Interviewer: The binder covers a largely helical, hydrophobic surface with polar edges on a Bacteroidota lysophospholipid acyltransferase, possibly one domain of the enzyme.

The target sequence is MSSWKGKTRGGLLGYKIFIYVLNKLGLNAAYALLRVVSAYFVVSAPKATASIYRYFRQIWHYSRWRSLRSVFKNYYVFGQTLIDKIAIGSGAVRNFEYTTEGVEHLKTLKDTGGIIISAHLGNWEIAGLMLDRIDLTTNILIFEAEHEKIKQYLENVMSDRKVNIIPIKQDLSHIFKINMAIRNKEIVCMHGDRFTDGSRVAEKMFMGQNAYFPLGPFAIVSKLKVPYSFAYALRGKKRKYELSATPIQTDSGTAHEVLDDYVLNLEEKLKQYPLQWFNYYDFWSNDVRGAIIE

The starting minibinder is MDEEDEREVKELMRSLSRFLSPDQLREFYELFKKAYDNLDDEEKLERAFSELHRFLTRVLGGSFPSFIVPFMIDFFGDFLRFF

In silico complex, binder last:
């Protein structure tokens, strides 16, 4: 009845519980607790579970049990990336390892600014925490609705970094902020694999089936004529991250041409890390949610 | 359920036997099988998972870990689609 407020405070309390376990009992204890939480989430989030179950069935052709077990593993590795960010960002754990493939390309952005396009495959934001010696101001695009939900989480993890948030808004003010950031030789990070209702999308062959992708990120790259790269931070075994970036592109074609290159690169990475696909809706659905197909 | 899946489910049941009584383990299996049989039907899966969720809450309710798990699930769910 009147105890209507617990929802937002519940999530913040959950975050604080993970922080406490991490600080007092260590990373492995936080992971042990995460196993329990991930198992419970399989049954408590049936729509997300059904969506990612279909991903393993339809894209990877796993058996029913393997698909269900892979849903659990997917939730677990997603939670690990959240805990790892906290551990690295707070300084509680300093012994994460990483490998790089092409990350040296990003150093040229120091002189020009540029755009990094990633996906909900792994979590690229972890690279900024692990590559502490890159002293570049980074701007992260997120949808406005999601910004308010995670605001305190971001403040606790990113407070001492040169990281800004640019909320995507219907008044398009974020495009102005993106342009200003690039002119200041800063990095802008965005995702190319999600779209909102009514936005412009394109149909692309992805993992052997047609899927819809937003045109917005690629139109921004194409219109602004700025340097860009596709980049990923993917969790390996134990405490290891595999960081990759494509060579910097400075001669973008059309939005569709940039998107085509992105889809090919995303396929290559998804094939290597099937468990780290963090899109918890029917990504290959024909339901475009009122989007304008171009 | 095919033979390979049955073998792996048996391993799950052995792991759970450390925490559940024989009666609880039988009830878990029946609820799990109902969910498993409906993995391809989202509406039926939602109902089956609700039953399984209520069972787990009843069996584990009152223990200290079960008290904190809902808050951690809320945290996890808040960030699921963002990250």
């Amino acid at each position: 009845m009147s105890s209507w407020k617990g929802k937002t405070r519940g999530g913040l309390l959950g975050y604080k519980i993970f922080i406490y376990v991490l600080n007092k009992l260590g990373l492995n204890a936080a992971y042990a607790l995460l196993r329990v939480v991930s198992a419970y989430f399989v049954v408590s989030a049936p729509k997300a579970t059904a969506s990612i179950y279909r991903y393993f069935r339809q894209i990877w052709h796993y058996s029913r049990w393997r698909s269900l077990r892979s849903v659990f593993k997917n939730y677990y590795v997603f939670g690990q990336t959240l805990i790892d960010k906290i551990a690295i960002g707070s300084g509680a754990v300093r012994n994460f390892e990483y490998t790089t493939e092409g990350v040296e390309h990003l150093k040229t952005l120091k002189d020009t600014g540029g755009i990094i396009i990633s996906a909900h495959l792994g979590n690229w934001e972890i690279a900024g925490l692990m590559l502490d010696r890159i002293d570049l101001t980074t701007n992260i695009l997120i949808f406005e609705a999601e910004h308010e939900k995670i605001k305190q989480y971001l403040e606790n993890v990113m407070s001492d970094r040169k990281v800004n948030i640019i909320p995507i808004k219907q008044d398009l003010s974020h495009i102005f902020k993106i342009n200003m950031a690039i002119r200041n030789k800063e990095i802008v990070c965005m995702h190319g694999d999600r779209f909102t209702d009514g936005s412009r999308v394109a149909e692309k062959m992805f993992m052997g089936q047609n899927a819809y992708f937003p045109l917005g990120p690629f139109a921004i790259v194409s219109k602004l004529k700025v340097p860009y790269s596709f980049a990923y931070a993917l969790r390996g075994k134990k405490r290891k991250y595999e960081l990759s970036a494509t060579p910097i592109q400075t001669d973008s074609g059309t939005a569709h041409e940039v998107l085509d290159d992105y889809v090919l690169n995303l396929e290559e990475k998804l094939k290597q890390y099937p468990l780290q696909w963090f899109n918890y809706y029917d990504f290959w659905s024909n339901d475009v949610r009122g989007a304008i197909i171009e | 359920m095919d033979e390979e899946d049955e073998r792996e489910v048996k391993e799950l049941m052995r792991s759970l036997s450390r925490f559940l009584s024989p009666d609880q383990l039988r009830e878990f299996y029946e609820l799990f099988k109902k969910a498993y049989d409906n993995l391809d039907d989202e509406e039926k899966l939602e109902r089956a998972f609700s039953e399984l969720h209520r069972f787990l809450t009843r069996v584990l309710g009152g223990s200290f870990p079960s008290f904190i798990v809902p808050f951690m699930i809320d945290f996890f769910g808040d960030f699921l689609r963002f990250f």

What kind of evidence is there?

Designer: All structures and binding outcomes come from a computer model, and none is measured.

Interviewer: The first trial makes the binder substitutions Glu46→Asn in helix 3 and Met72→Ile in helix 4. What happens?

Designer: It is a far poorer predicted binder, so the start remains the running best. Glu46 lay against target Pro46 and Lys47, and Met72 against target Ile17, Phe18, Leu33 and Val37. Branched isoleucine may fit that patch less well than flexible methionine, but the variant has no reliable placement to inspect.

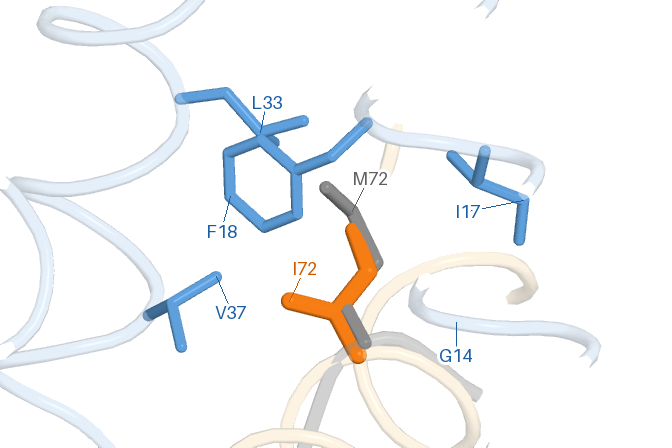
Met72→Ile near target Ile17, Phe18, Leu33 and Val37, with the old side chain gray, the new orange and target residues blue. Here and below, any dashes link polar atoms that lie close in one sampled model; the description keeps to bonds found in a majority of the models.

Interviewer: And Phe71→Asn with Phe76→Met, both in helix 4?

Designer: That is predicted to bind better and becomes the running best. Asn71 keeps target Leu13 but releases Gly10. Met76 keeps target Phe41 and Tyr75 but leaves Phe78 and Gly79. Shedding bulky rings may let the helix settle, though neither substitution is isolated.

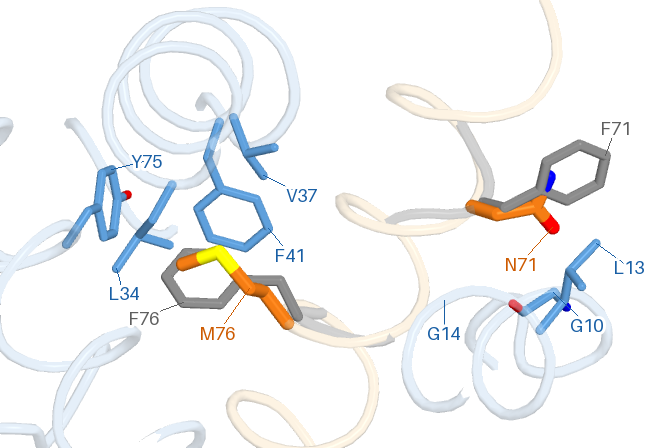
Phe76→Met and Phe71→Asn, with target Gly10, Leu13, Phe41 and Tyr75.

Interviewer: What about Glu42→Arg and Glu46→Ile in helix 3?

Designer: The pair outperforms the running best in silico and is carried forward. Arg42 trades a salt bridge with target Arg54 for a hydrogen bond to Ser51. Ile46 extends its packing from target Pro46 to Lys47 and Ala50, plausibly offering a better nonpolar surface. Binder Asp40 also gains bonds to target Tyr53 and Arg57.

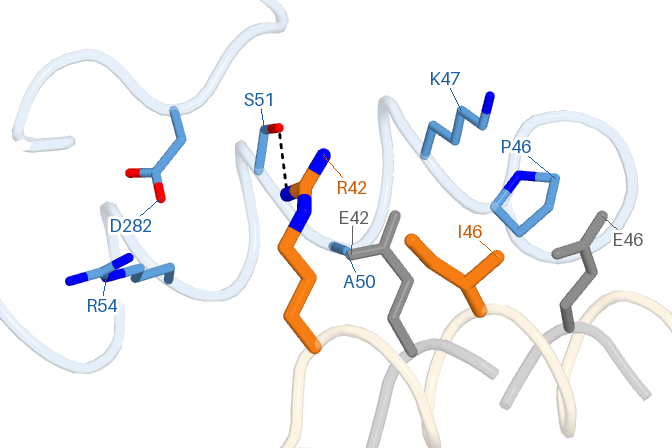
Glu42→Arg and Glu46→Ile, with target Pro46, Lys47, Ala50, Ser51 and Arg54.

Interviewer: How do Glu8→Ser, Phe32→Leu and Leu80→Phe fare, in helices 1, 2 and 4?

Designer: They give a poorer predicted binder and are dropped. Ser8 adds a hydrogen bond to target Trp65, and Phe80 adds contacts with target Ala48, Tyr75 and Arg194. However, Leu32 loses the hold phenylalanine had on target Trp65 and Leu68, which may outweigh those gains.

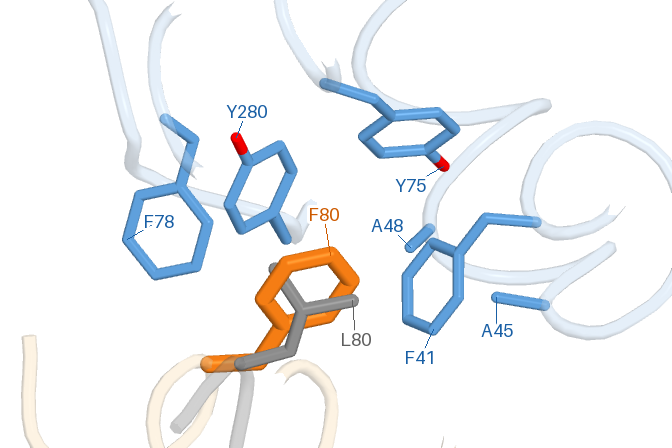
Leu80→Phe among target Phe41, Ala48, Tyr75, Phe78 and Tyr280.

Interviewer: Take Phe49→Lys and Leu52→Arg in helix 3, with Asp78→Tyr in helix 4.

Designer: This is expected to be a much weaker binder and is discarded. No dependable pose emerges. Phe49 rested on target Val42, Val43, Thr49 and Leu68, and Leu52 on Val43, while Asp78 only grazed the target. Burying charges on that nonpolar patch is a likely cost.

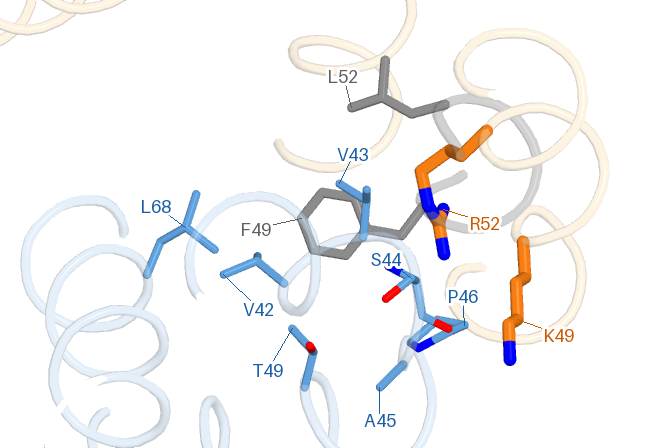
Phe49→Lys and Leu52→Arg, with the variant laid onto the earlier pose beside target Val42, Val43, Thr49 and Leu68.

Interviewer: And Phe49→Gln with Ile73→Val, in the same helices?

Designer: It underperforms badly in silico, so the running best stands. Gln49 hydrogen-bonds to the backbone of target Val42 but gives up Val43 and Leu68. Val73 keeps isoleucine's partners, target Tyr40 and Phe41. I suspect that a polar bond poorly replaces hydrophobic packing at 49.

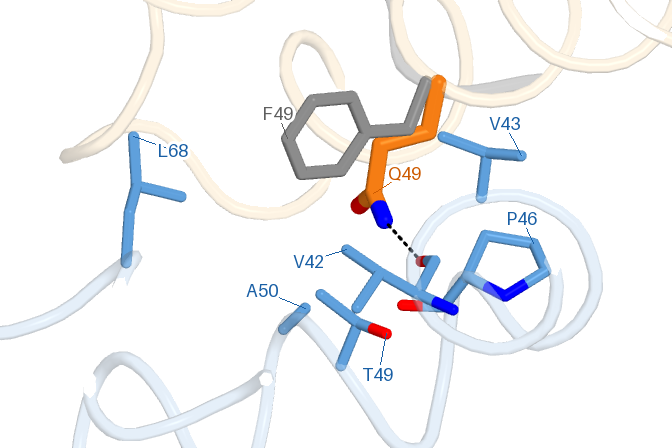
Phe49→Gln near target Val42, Val43, Pro46, Thr49 and Leu68.

Interviewer: What comes of Leu45→Lys in helix 3 with Asp78→Ser?

Designer: The design is predicted to bind far worse and is set aside. Its position on the target is uncertain. Leu45 covered target Ala50 and Tyr53, whereas Asp78 was peripheral, so replacing the leucine with a charge seems the likelier cause.

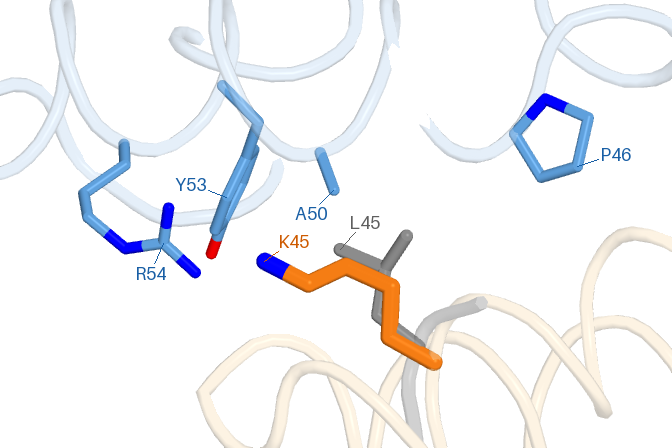
Leu45→Lys beside target Pro46, Ala50, Tyr53 and Arg54.

Interviewer: How about His53→Tyr in helix 3 and Phe83→Glu at the binder's tail?

Designer: That is a poorer predicted binder and is not kept. Tyr53 retains target Val43 and Ser44 but loses Tyr40, as does binder Thr57. Phe83 packed against target Trp124 and Ile150, with backbone hydrogen bonds to His120 and Arg194, while Glu83 finds no lasting partner. Either loss could matter.

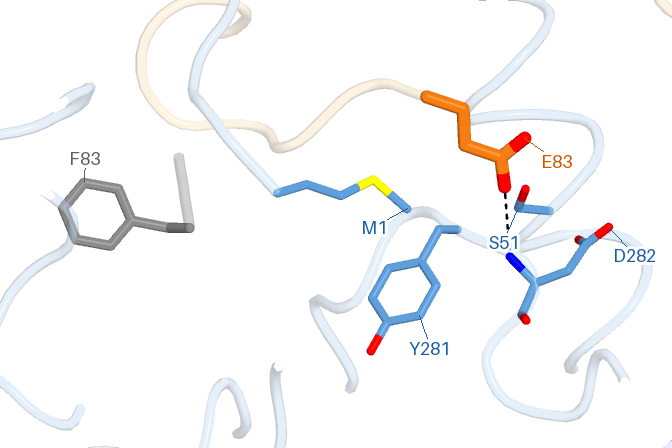
Phe83→Glu, with the old binder laid onto the new pose, near target Ser51, Tyr281 and Asp282.

Interviewer: What does Glu8→Ala with Phe32→Leu do?

Designer: It underperforms in silico and is dropped. Ala8 still touches target Trp65, but Leu32 again loses Trp65 and Leu68. The repeat suggests that the aromatic ring provides needed reach, although both trials also remove Glu8.

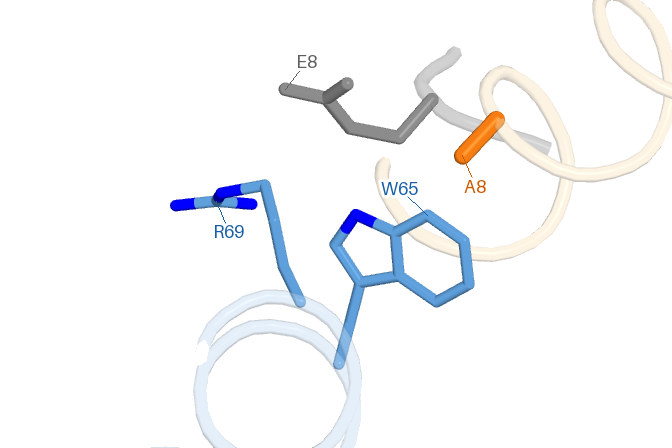
Glu8→Ala beside target Trp65 and Arg69.

Interviewer: And Phe49→Leu together with Pro70→Phe and Ile73→Val in helix 4?

Designer: This is expected to be a stronger binder and becomes the running best. Leu49 keeps target Val43 and Thr49, exchanging Val42 and Leu68 for Pro46. Phe70 reaches target Tyr40, where proline made no stable contact, and Val73 adds target Val37. The credit cannot be divided, but Val73 also accompanied Gln49, which suggests that glutamine was the problem there.

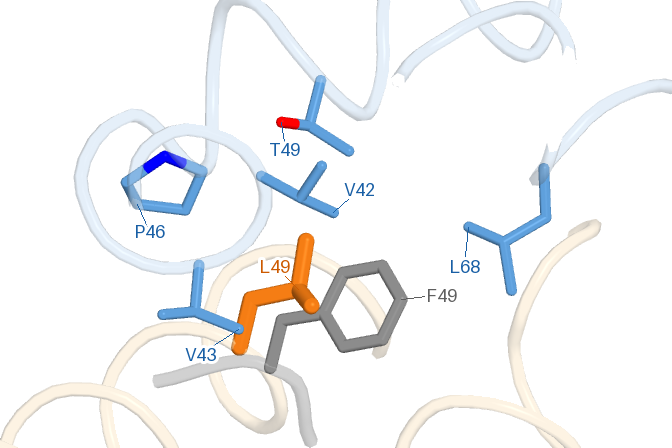
Phe49→Leu with target Val42, Val43, Pro46, Thr49 and Leu68.

Interviewer: What happens when Asp78→Ser is paired with Phe83→Glu?

Designer: Predicted binding is about the same, and the running best stays. Ser78 remains marginal. Glu83 gives up target Phe78 and Trp124 and merely brushes Arg289, while binder Phe82 loses Trp124 and Ile142. These tail contacts appear dispensable here. Tolerance of Ser78 also points toward Lys45 as the earlier culprit.

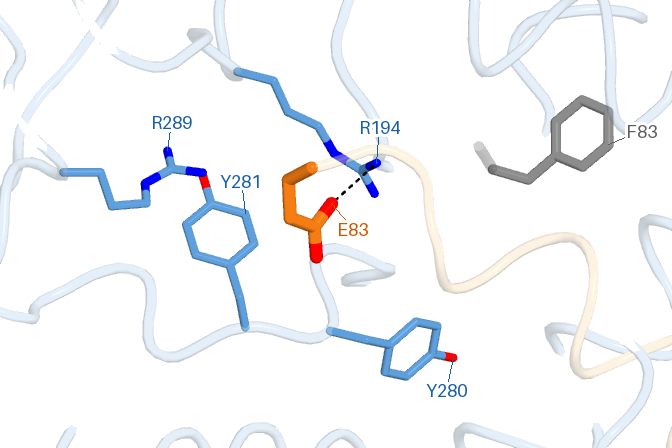
Phe83→Glu, with the old binder laid onto the new pose, near target Arg194, Tyr280, Tyr281 and Arg289.

Interviewer: And His53→Tyr and Phe83→Glu with Val69→Ile in helix 4?

Designer: It performs about equally in silico and is not adopted. Tyr53 loses histidine's hydrogen bond to target Tyr40 but this time still packs against it. Ile69 keeps target Val36 and Val37, Glu83 again sheds its packing, and binder Arg42 gains a salt bridge to target Asp282. The earlier penalty for Tyr53 with Glu83 seems to depend on the surrounding sequence.

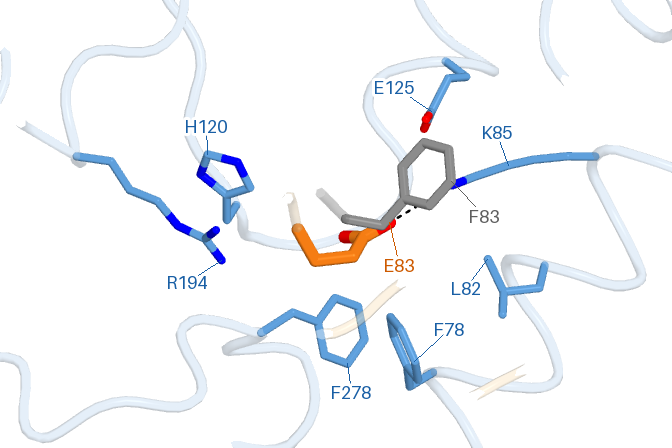
Phe83→Glu near target Phe78, His120 and Arg194.

Interviewer: What about Arg42→Glu with Met72→Gln?

Designer: That is a much poorer predicted binder and is discarded. The pose shifts, Glu42 loses target Ser51, and Gln72 leaves methionine's whole hydrophobic patch. Neighboring binder residues 67 to 69 lose their partners too. Glu42 was compatible with the starting pose, so polar glutamine is the stronger suspect.

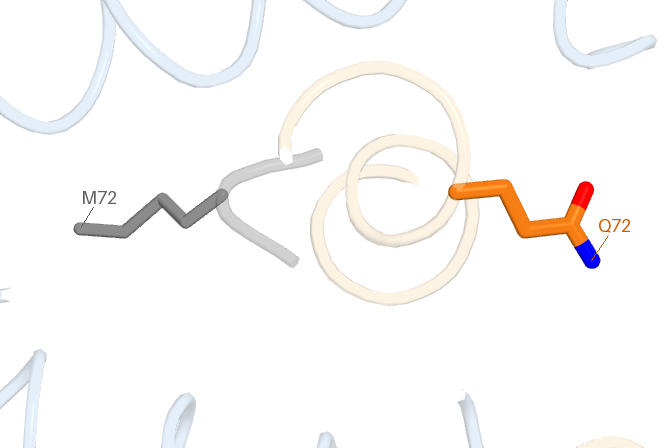
Met72→Gln, with the old binder laid onto the new pose and no target residue close enough to draw.

Interviewer: And Asp40→Glu in the loop before helix 3, with Phe67→Tyr in helix 4?

Designer: Predicted binding is essentially unchanged, so the running best holds. Glu40 keeps the bonds to target Tyr53 and Arg57, losing Arg64 but adding packing on Tyr53. Tyr67 rests on target Leu13 as phenylalanine did. Both substitutions largely preserve the chemistry, which probably explains the tie.

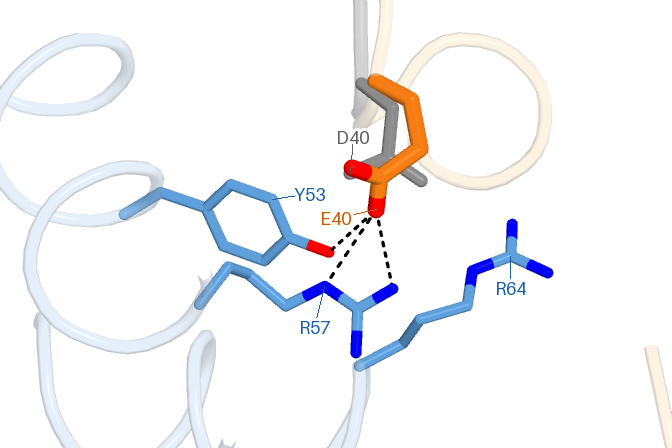
Asp40→Glu with target Tyr53, Arg57 and Arg64.

Interviewer: Which design comes out best overall?

Designer: The one carrying Glu42→Arg, Glu46→Ile, Phe49→Leu, Pro70→Phe, Phe71→Asn, Ile73→Val and Phe76→Met. It is predicted to bind far better than the start, with a confidently modelled interface.

Its sequence is MDEEDEREVKELMRSLSRFLSPDQLREFYELFKKAYDNLDDREKLIRALSELHRFLTRVLGGSFPSFIVFNMVDFMGDFLRFF

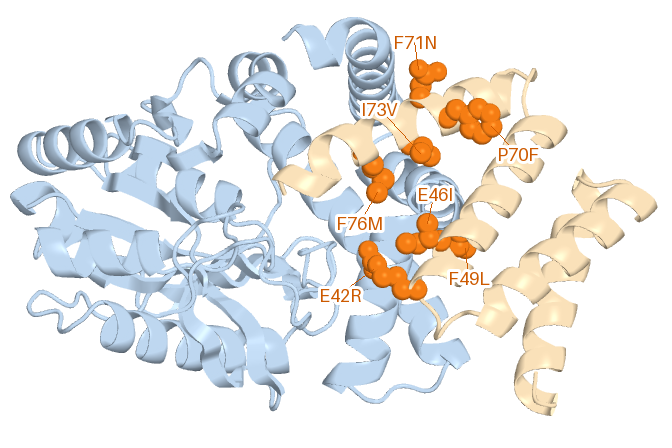
The whole final complex, with the target pale blue, the binder pale orange and side chains differing from the start as orange spheres.

Interviewer: What does this target want from a binder?

Designer: The predictions favor a continuous hydrophobic face, though every substitution was judged alongside others. In binder helix 4, that means methionine at 72 against target Ile17, Phe18, Leu33 and Val37, and Phe70, Val73 and Met76 around target Tyr40 and Phe41, with small, polar Asn71 alongside. Binder Phe75 and Phe79, never varied, cover target Leu82 and Tyr153.

In helix 3, they favor nonpolar side chains at 45, 46, 49 and 52, over the target stretch from Val43 to Ala50. At the edges, they favor binder Phe32 against target Trp65 and Leu68, an acid at binder 40 facing target Arg57, and Arg42 near target Ser51. Binder positions 53, 67, 69, 78 and 83 tolerate some change in the final design.

The predictions argue against charged or polar side chains at binder 45, 49, 52 and 72, and more tentatively against isoleucine at 72 or leucine at 32.